Engineer: What is the target?

Analyst: A cyclase from Bacteroidota, possibly just one domain of it. The site is mostly helical, with a few adjoining loop residues.

Engineer: The target sequence is: MATTIINSHKVESFAKWKQGFDAGESMRAQVGIIIKGVYQSVDDENHITVISEVPNADITRAILTGPGMKANMEKSGIISEPEIKILNQAI

The starting antibody Fv is: VH: QVQLVQSGAEVKKPGASVKVSCKASGYNSNLAGINWVRQAPGQGLEWMGWIKPNNGKTNYAQKVQGRVTMTADTSTSTAYMDLRSLRSDDTAVYYCARPVLEFVGGGFVLTFVWGQGTTVTVSS VL: DIVMTQTPLSLSVTPGQPASISCKSSQSDDDDYLALYLYWYLQKPGQPPQLLIYEASNRYSGVPDRFSGSGSGTDFTLKISRVEAEDVGIYYCMQTLGLPLTFGQGTKVEIK

Modelled complex:
């Protein structure tokens, strides 16, 4: 039913990234995006992975490339290309 | 495309209740919130609250807390707003609205779809 | 609650002349995130609000280029470079950064 997204990226700092992440919570709740977890790499606390559920796979592919996303990434201190997996649950 | 169709106009006396419906067509997700916004004659827009259909979670504006119940029936894609103990200052057009992701200009944009509005008149 | 304050509350504009509407918030983030959640709507008589601008400065599909939005922090502006008869109505800013969702008081634009 819902689509699972795993996305990872490097950030300038976790604290700066978290400010932008927290600013988005109200809108995520409105559109039905559920955060399943936020993780830091054991080797690099500024290598962030987010697992989320989203309402639609086709729309999800475009969210991360939309006009507001690039500005949000820059403001949040994201310094690498995101690594994104868009997944259906198999089991 | 998502469309929101609301129930028809209502005339009520003070102390009565009104239940406005909002049916989504072309919509198959039950994760997004349904917002209710009202507008008294000659006044601005006032958010009343929202409901998340998949779990029934609600958040109500303080002004209507205790008098409003928002519900949703995911099997019929219909949200409801029940306002009790009506007063003359509840006279308004009541809108449902929900966020949607729309594809425009080569990317997705977060917008809101609004119902056509339901006029509720409370008069003696 | 985030309070959105619009000025002026009413504008009477000669056709073909510019109009400018200000929207100020009571709160801002240190990193200026409000702009990403700032919308402008036009409500024509008897109609629900219709979207003009999203993310403070991006025109929605089909909106004429005489409409432009700008601003950052707590201060936002909607401009109409040449007001036309079809632009008459009430303009609202709205924020979705926080709950409750809040609107400015509205700015009525009319032709004189």
């Amino acid at each position: 039913m819902a689509t699972t997204i795993i996305n990872s990226h490097k950030v300038e700092s976790f604290a700066k990234w978290k400010q932008g992440f927290d600013a988005g919570e109200s809108m995520r709740a409105q559109v039905g995006i559920i955060i399943k977890g936020v993780y830091q790499s054991v080797d690099d606390e500024n290598h962030i992975t987010v697992i989320s559920e989203v309402p639609n796979a086709d729309i999800t592919r475009a969210i991360l490339t939309g006009p507001g996303m690039k500005a949000n990434m820059e403001k949040s201190g994201i310094i690498s290309e995101p690594e994104i997996k868009i997944l259906n649950q198999a089991i | 495309q998502v469309q929101l169709v609301q129930s028809g106009a209502e005339v009520k006396k003070p102390g009565a209740s009104v239940k406005v419906s909002c049916k989504a067509s072309g919509y198959n997700s039950n994760l997004a919130g349904i917002n209710w916004v009202r507008q008294a004659p000659g006044q601005g827009l006032e958010w009343m609250g929202w409901i998340k259909p998949n779990n029934g979670k609600t958040n109500y504006a303080q002004k209507v807390q205790g008098r409003v119940t928002m519900t949703a029936d995911t099997s019929t894609s219909t949200a409801y707003m029940d306002l009790r103990s009506l007063r003359s200052d509840d006279t308004a057009v009541y809108y449902c609205a929900r966020p949607v992701l729309e594809f425009v200009g080569g990317g997705f944009v977060l917008t809101f779809v609004w119902g056509q509005g339901t006029t509720v008149t409370v008069s003696s | 609650d985030i309070v959105m304050t619009q000025t002026p509350l009413s504008l009477s504009v000669t056709p073909g002349q510019p109009a400018s509407i200000s929207c100020k918030s009571s709160q801002s983030d240190d990193d200026d995130y409000l702009a990403l959640y700032l919308y402008w709507y036009l409500q024509k008589p008897g109609q629900p609000p219709q979207l003009l601008i999203y993310e403070a400065s991006n025109r929605y599909s089909g909106v004429p280029d005489r409409f432009s939005g700008s601003g950052s922090g707590t201060d936002f502006t909607l401009k109409i470079s040449r007001v036309e008869a079809e632009d008459v109505g009430i303009y609202y800013c709205m924020q979705t950064l926080g709950l409750p969702l809040t609107f400015g008081q509205g700015t009525k634009v009319e032709i004189k």

Analyst: Numbering runs sequentially along each chain. Every structure and every effect on binding here comes from computation, not experiment.

Engineer: The first step combines heavy-chain L31F and L110Y with light-chain D31Y and Y37L. Heavy-chain L31 rests on target G32 and P55, and L110 on target M27 and V31. Light-chain D31 grazes target Q19 and K75, while Y37 covers target A23 and M27. Can I order this without worrying about losing binding?

Analyst: No, binding is predicted to drop. No reliable pose emerges to explain why, so the starting design remains the current lead.

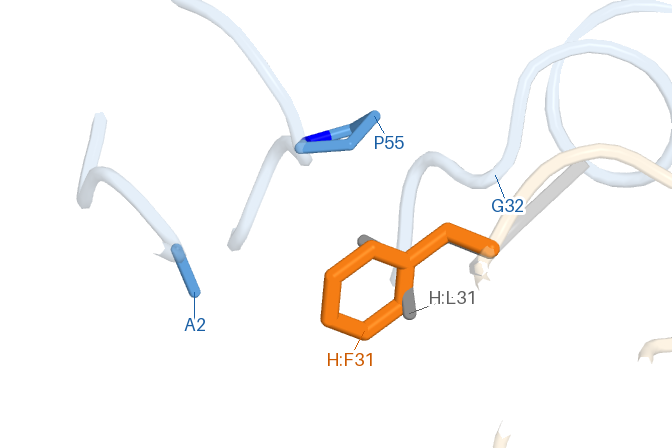
Heavy-chain L31F near target G32 and P55, with the old side chain gray, the new one orange and target residues blue. Throughout, dashed lines are the polar contacts of just the one model drawn; the discussion ignores those that don't recur across predictions.

Engineer: Heavy-chain G33, in CDR-H1, makes a backbone-to-backbone hydrogen bond with target Q30. Does G33L tighten or loosen binding?

Analyst: It tightens it greatly in the prediction, and becomes the current lead. Leucine keeps the bond and packs against target A29 and Q30, probably filling space glycine leaves empty. Heavy-chain W50 loses target A29, but heavy-chain F112 and light-chain L99 gain target Q30.

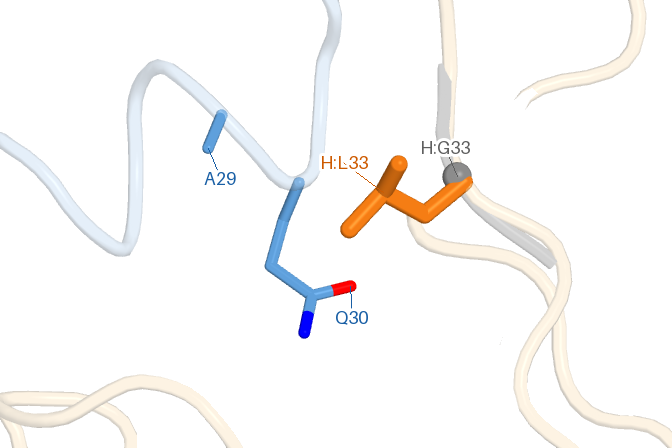
Heavy-chain G33L beside target A29 and Q30.

Engineer: Next come heavy-chain L31A and L33P, replacing the leucines on target G32/P55 and A29/Q30, plus light-chain D31S, where there is no steady contact. A stronger binder or a weaker one?

Analyst: A far weaker one is predicted, with no dependable pose. Proline cannot donate a backbone hydrogen bond, which may matter beside target Q30, but no swap is isolated.

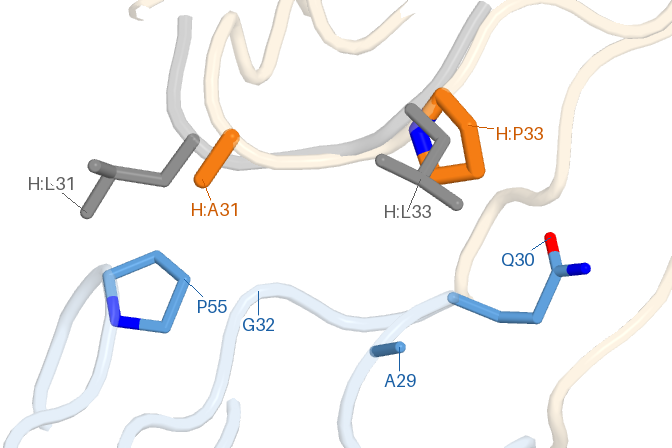
Heavy-chain L31A and L33P with target A29, Q30, G32 and P55.

Engineer: Take heavy-chain L31I with light-chain L97R and L101F. Heavy-chain L31 still meets target G32 and P55. Light-chain L97 touches target A23 and bonds through its backbone to target S26, while light-chain L101 brushes target Q30. Is binding increased, decreased or unchanged?

Analyst: Decreased, as modelled. All three positions keep their contacts. Heavy-chain L101 loses target A62, but the contacts offer little explanation.

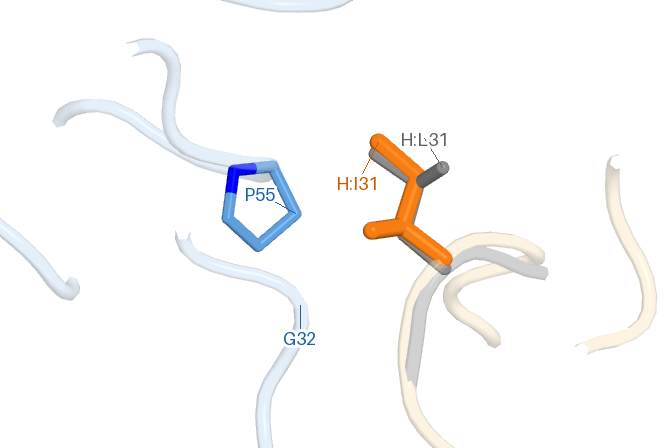
Heavy-chain L31I against target G32 and P55.

Engineer: Heavy-chain L33 lies against target A29 and Q30. Does L33A weaken binding?

Analyst: Yes, it is predicted to. Alanine keeps the backbone bond and touches target Q30 but loses A29, suggesting that leucine's reach matters. We keep leucine.

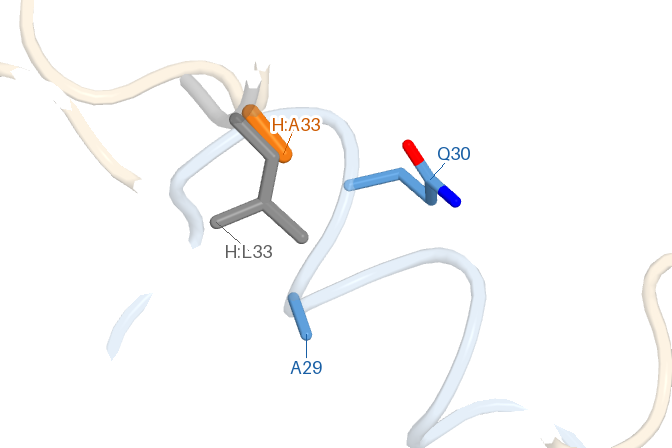
Heavy-chain L33A beside target A29 and Q30.

Engineer: Now heavy-chain K52R with light-chain T96N and L97M. Heavy-chain K52 has no steady partner. Light-chain T96 skims target S26 and M27, and L97 holds target A23 and S26. Can I order this without risking binding?

Analyst: Yes, binding is expected to improve, and all three carry forward into the current lead. Arginine hydrogen-bonds to the backbone of target A29, and asparagine to target S26. Methionine keeps target A23 but loses the backbone bond. The new polar contacts plausibly help, though the credit cannot be divided.

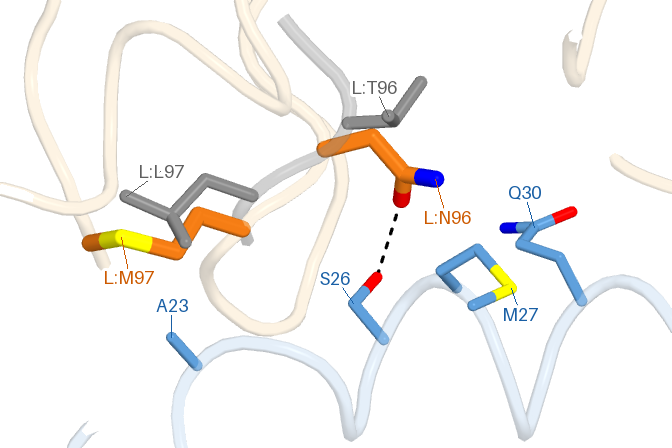
Light-chain T96N and L97M near target A23, S26, M27 and Q30.

Engineer: Heavy-chain L110, in CDR-H3, sits on target M27. With L110F, is binding tightened or loosened?

Analyst: Seemingly neither, in the prediction, so leucine stays. The ring reaches target M27, V31, I59 and I63, but heavy-chain L101 loses target V31. The two may simply be trading the same hydrophobic surface.

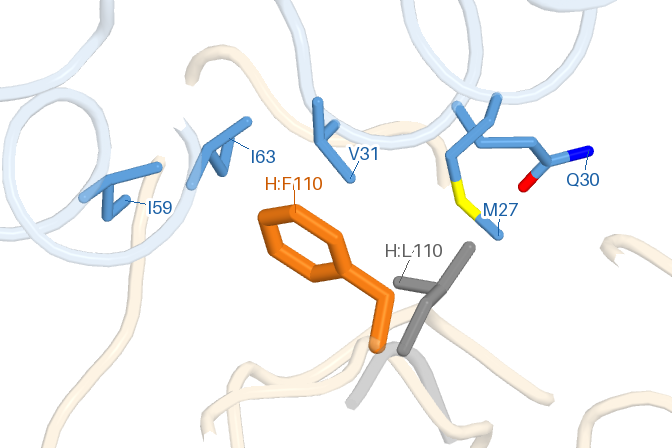
Heavy-chain L110F among target M27, V31, I59 and I63.

Engineer: Consider heavy-chain S29R and L101I with light-chain D32E. Heavy-chain L101 nestles against target V31, I59 and I63. Heavy-chain S29 only grazes target P55, as light-chain D32 does target K75. Stronger or weaker?

Analyst: Weaker, by prediction. Isoleucine merely brushes target V31 and A62, and the other swaps make only glancing contacts. Heavy-chain P99 and F108 also lose hydrophobic contacts, so looser CDR-H3 packing may be responsible.

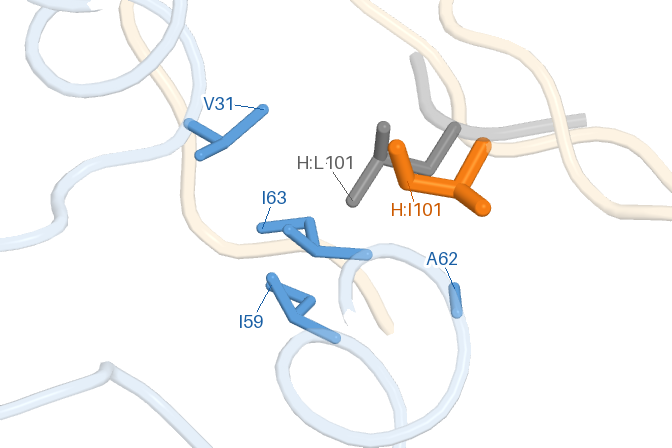
Heavy-chain L101I near target V31, I59, A62 and I63.

Engineer: This step joins heavy-chain R52K and P99I to light-chain N96D and M97V. In that order, the old residues bond to target A29, rest on Q30 and V31, bond to S26, and touch A23. How would you classify the effect?

Analyst: Predicted binding is decreased. Isoleucine, aspartate and valine keep their partners, but lysine loses the bond to target A29. That loss could contribute, as could reduced packing by heavy-chain L101 and F108.

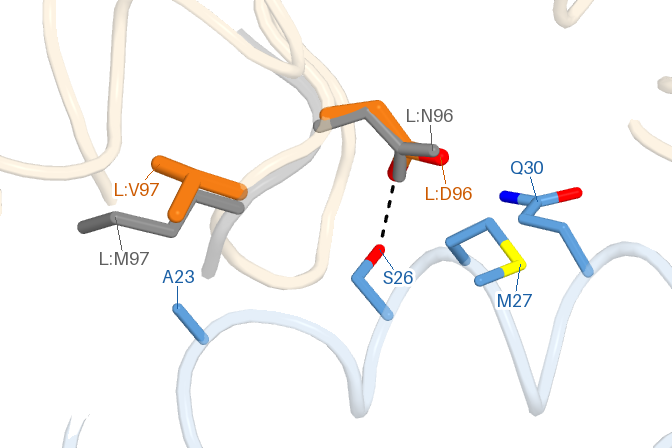
Light-chain N96D and M97V near target A23, S26, M27 and Q30.

Engineer: Back to heavy-chain L33, on target A29 and Q30. Does L33N weaken binding?

Analyst: Yes, according to the prediction. Asparagine keeps its Q30 contacts and exchanges packing on target A29 for a hydrogen bond to its backbone. Burying an amide costs bonds to water, so nonpolar bulk probably suits this spot better.

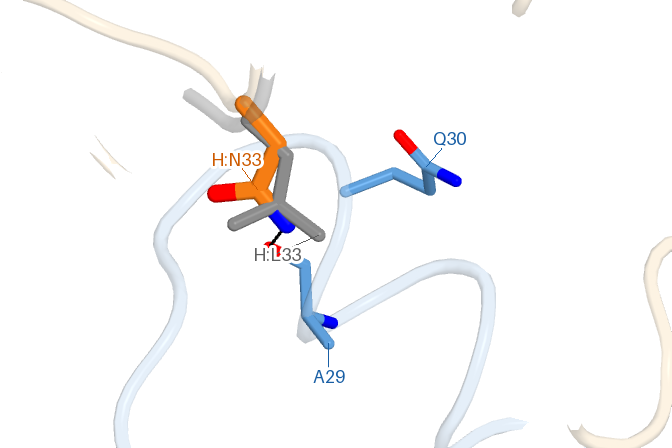
Heavy-chain L33N beside target A29 and Q30.

Engineer: Next are heavy-chain S29L, P99H and L110I, where the old residues respectively graze target P55, cover Q30 and V31, and touch M27. With them comes light-chain Y33H. That tyrosine spans target Q19, G20, A23 and K75, bonding to K75's backbone. Can I order this without losing binding?

Analyst: No, predicted binding falls sharply. Several packing positions change together, and without a trustworthy pose the cause stays open.

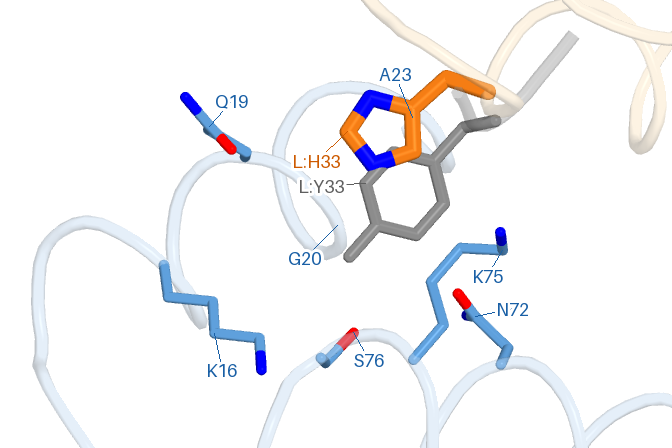
Light-chain Y33H, laid onto the earlier design's pose, near target Q19, G20, A23 and K75.

Engineer: What about heavy-chain R52T and L101K with light-chain L36T? The arginine bonds to target A29, the heavy-chain leucine meets target V31, I59 and I63, and the light-chain leucine skims target N72. Tightened or loosened?

Analyst: Loosened, by the look of the prediction. Light-chain T36 gains packing and a hydrogen bond at target N72. However, heavy-chain T52 has no steady contact, and K101 retains only target I59. The lost bond and a charge beside hydrophobic surface may outweigh the gain.

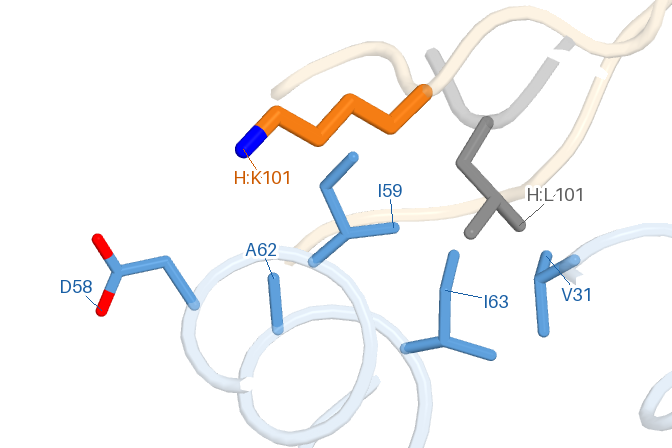
Heavy-chain L101K near target V31, D58, I59 and I63.

Engineer: Light-chain L99 leans on target S26. Is L99S a stronger or weaker binder than the current lead?

Analyst: Neither; it is predicted to bind about equally, so the current lead stands. Serine hardly reaches target S26, suggesting that this packing contributes little.

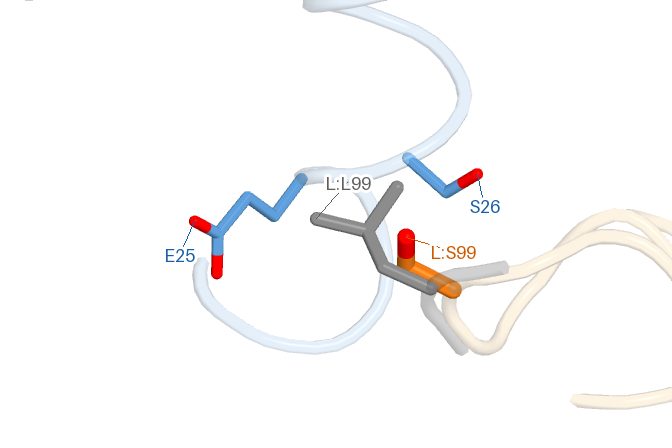
Light-chain L99S beside target E25 and S26.

Engineer: Take heavy-chain L31A, L101A and F108W with light-chain Y33F. The old heavy-chain residues touch target P55, V31/I59/I63 and I59/A62/I63, respectively. The tyrosine covers target Q19, G20, A23 and K75, with its bond to K75. Increased, decreased or unchanged?

Analyst: Increased, as computed, and all four enter the current lead. Heavy-chain A31 keeps target P55, A101 meets target D58 and I59, and W108 covers target D58, R61 and A62. Light-chain F33 gives up the hydrogen bond but keeps the packing and adds target S76. Heavy-chain V109 and L110 gain contacts too. Perhaps the smaller alanine and larger tryptophan let CDR-H3 settle better, but no swap is tested alone.

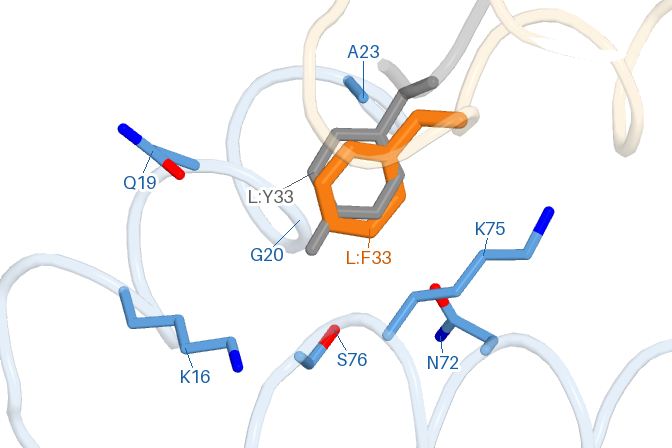
Light-chain Y33F among target Q19, G20, A23, K75 and S76.

Engineer: Now heavy-chain A32I, L33P and P99L, whose old residues meet target V31, A29/Q30 and Q30/V31, respectively. Light-chain F33G joins them, replacing the ring on target Q19, G20, A23, K75 and S76. Does this weaken binding?

Analyst: Yes, severely in the prediction, and no convincing pose remains. Removing the ring, introducing proline or crowding target V31 could each contribute.

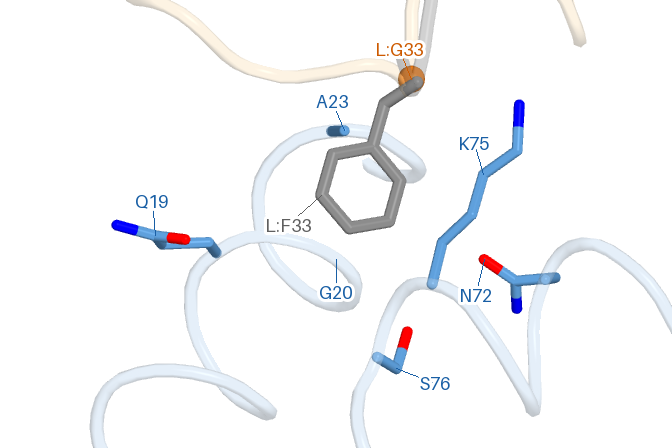
Light-chain F33G, laid onto the earlier design's pose, near target Q19, G20, A23, K75 and S76.

Engineer: Which design is best overall?

Analyst: The one carrying heavy-chain L31A, G33L, K52R, L101A and F108W, with light-chain Y33F, T96N and L97M. It has a confidently modelled interface and is predicted to bind far better than the start.

Its sequence is: VH: QVQLVQSGAEVKKPGASVKVSCKASGYNSNAALINWVRQAPGQGLEWMGWIRPNNGKTNYAQKVQGRVTMTADTSTSTAYMDLRSLRSDDTAVYYCARPVAEFVGGGWVLTFVWGQGTTVTVSS VL: DIVMTQTPLSLSVTPGQPASISCKSSQSDDDDFLALYLYWYLQKPGQPPQLLIYEASNRYSGVPDRFSGSGSGTDFTLKISRVEAEDVGIYYCMQNMGLPLTFGQGTKVEIK

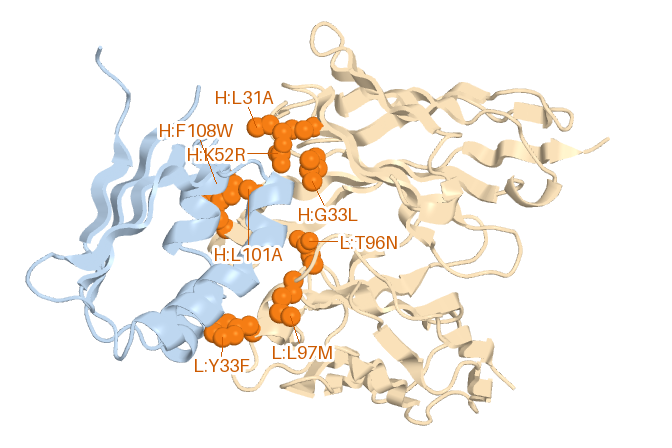
The whole final complex, with the target pale blue, the binder pale orange and side chains that differ from the start as orange spheres.

Engineer: So what does this target want from a binder?

Analyst: Most clearly, the predictions favor leucine at heavy-chain 33, covering target A29 and Q30 while keeping the backbone bond. Glycine, alanine and asparagine each do worse there.

With less certainty, since these swaps come in groups, they favor heavy-chain R52 and light-chain N96 as hydrogen-bond partners for target A29 and S26. They also favor an aromatic ring at light-chain 33, between target A23 and K75. In CDR-H3, they favor small A101 with bulky W108 along the target helix from D58 to A62, and hydrophobic cover for target M27 and V31 from heavy-chain 110.

Extra bulk at heavy-chain 110 brings no predicted gain, and light-chain 99 tolerates serine. Be wary of proline at heavy-chain 33, of replacing heavy-chain P99, and of losing the six-membered ring at light-chain 33. Each appears only in combinations predicted to bind worse.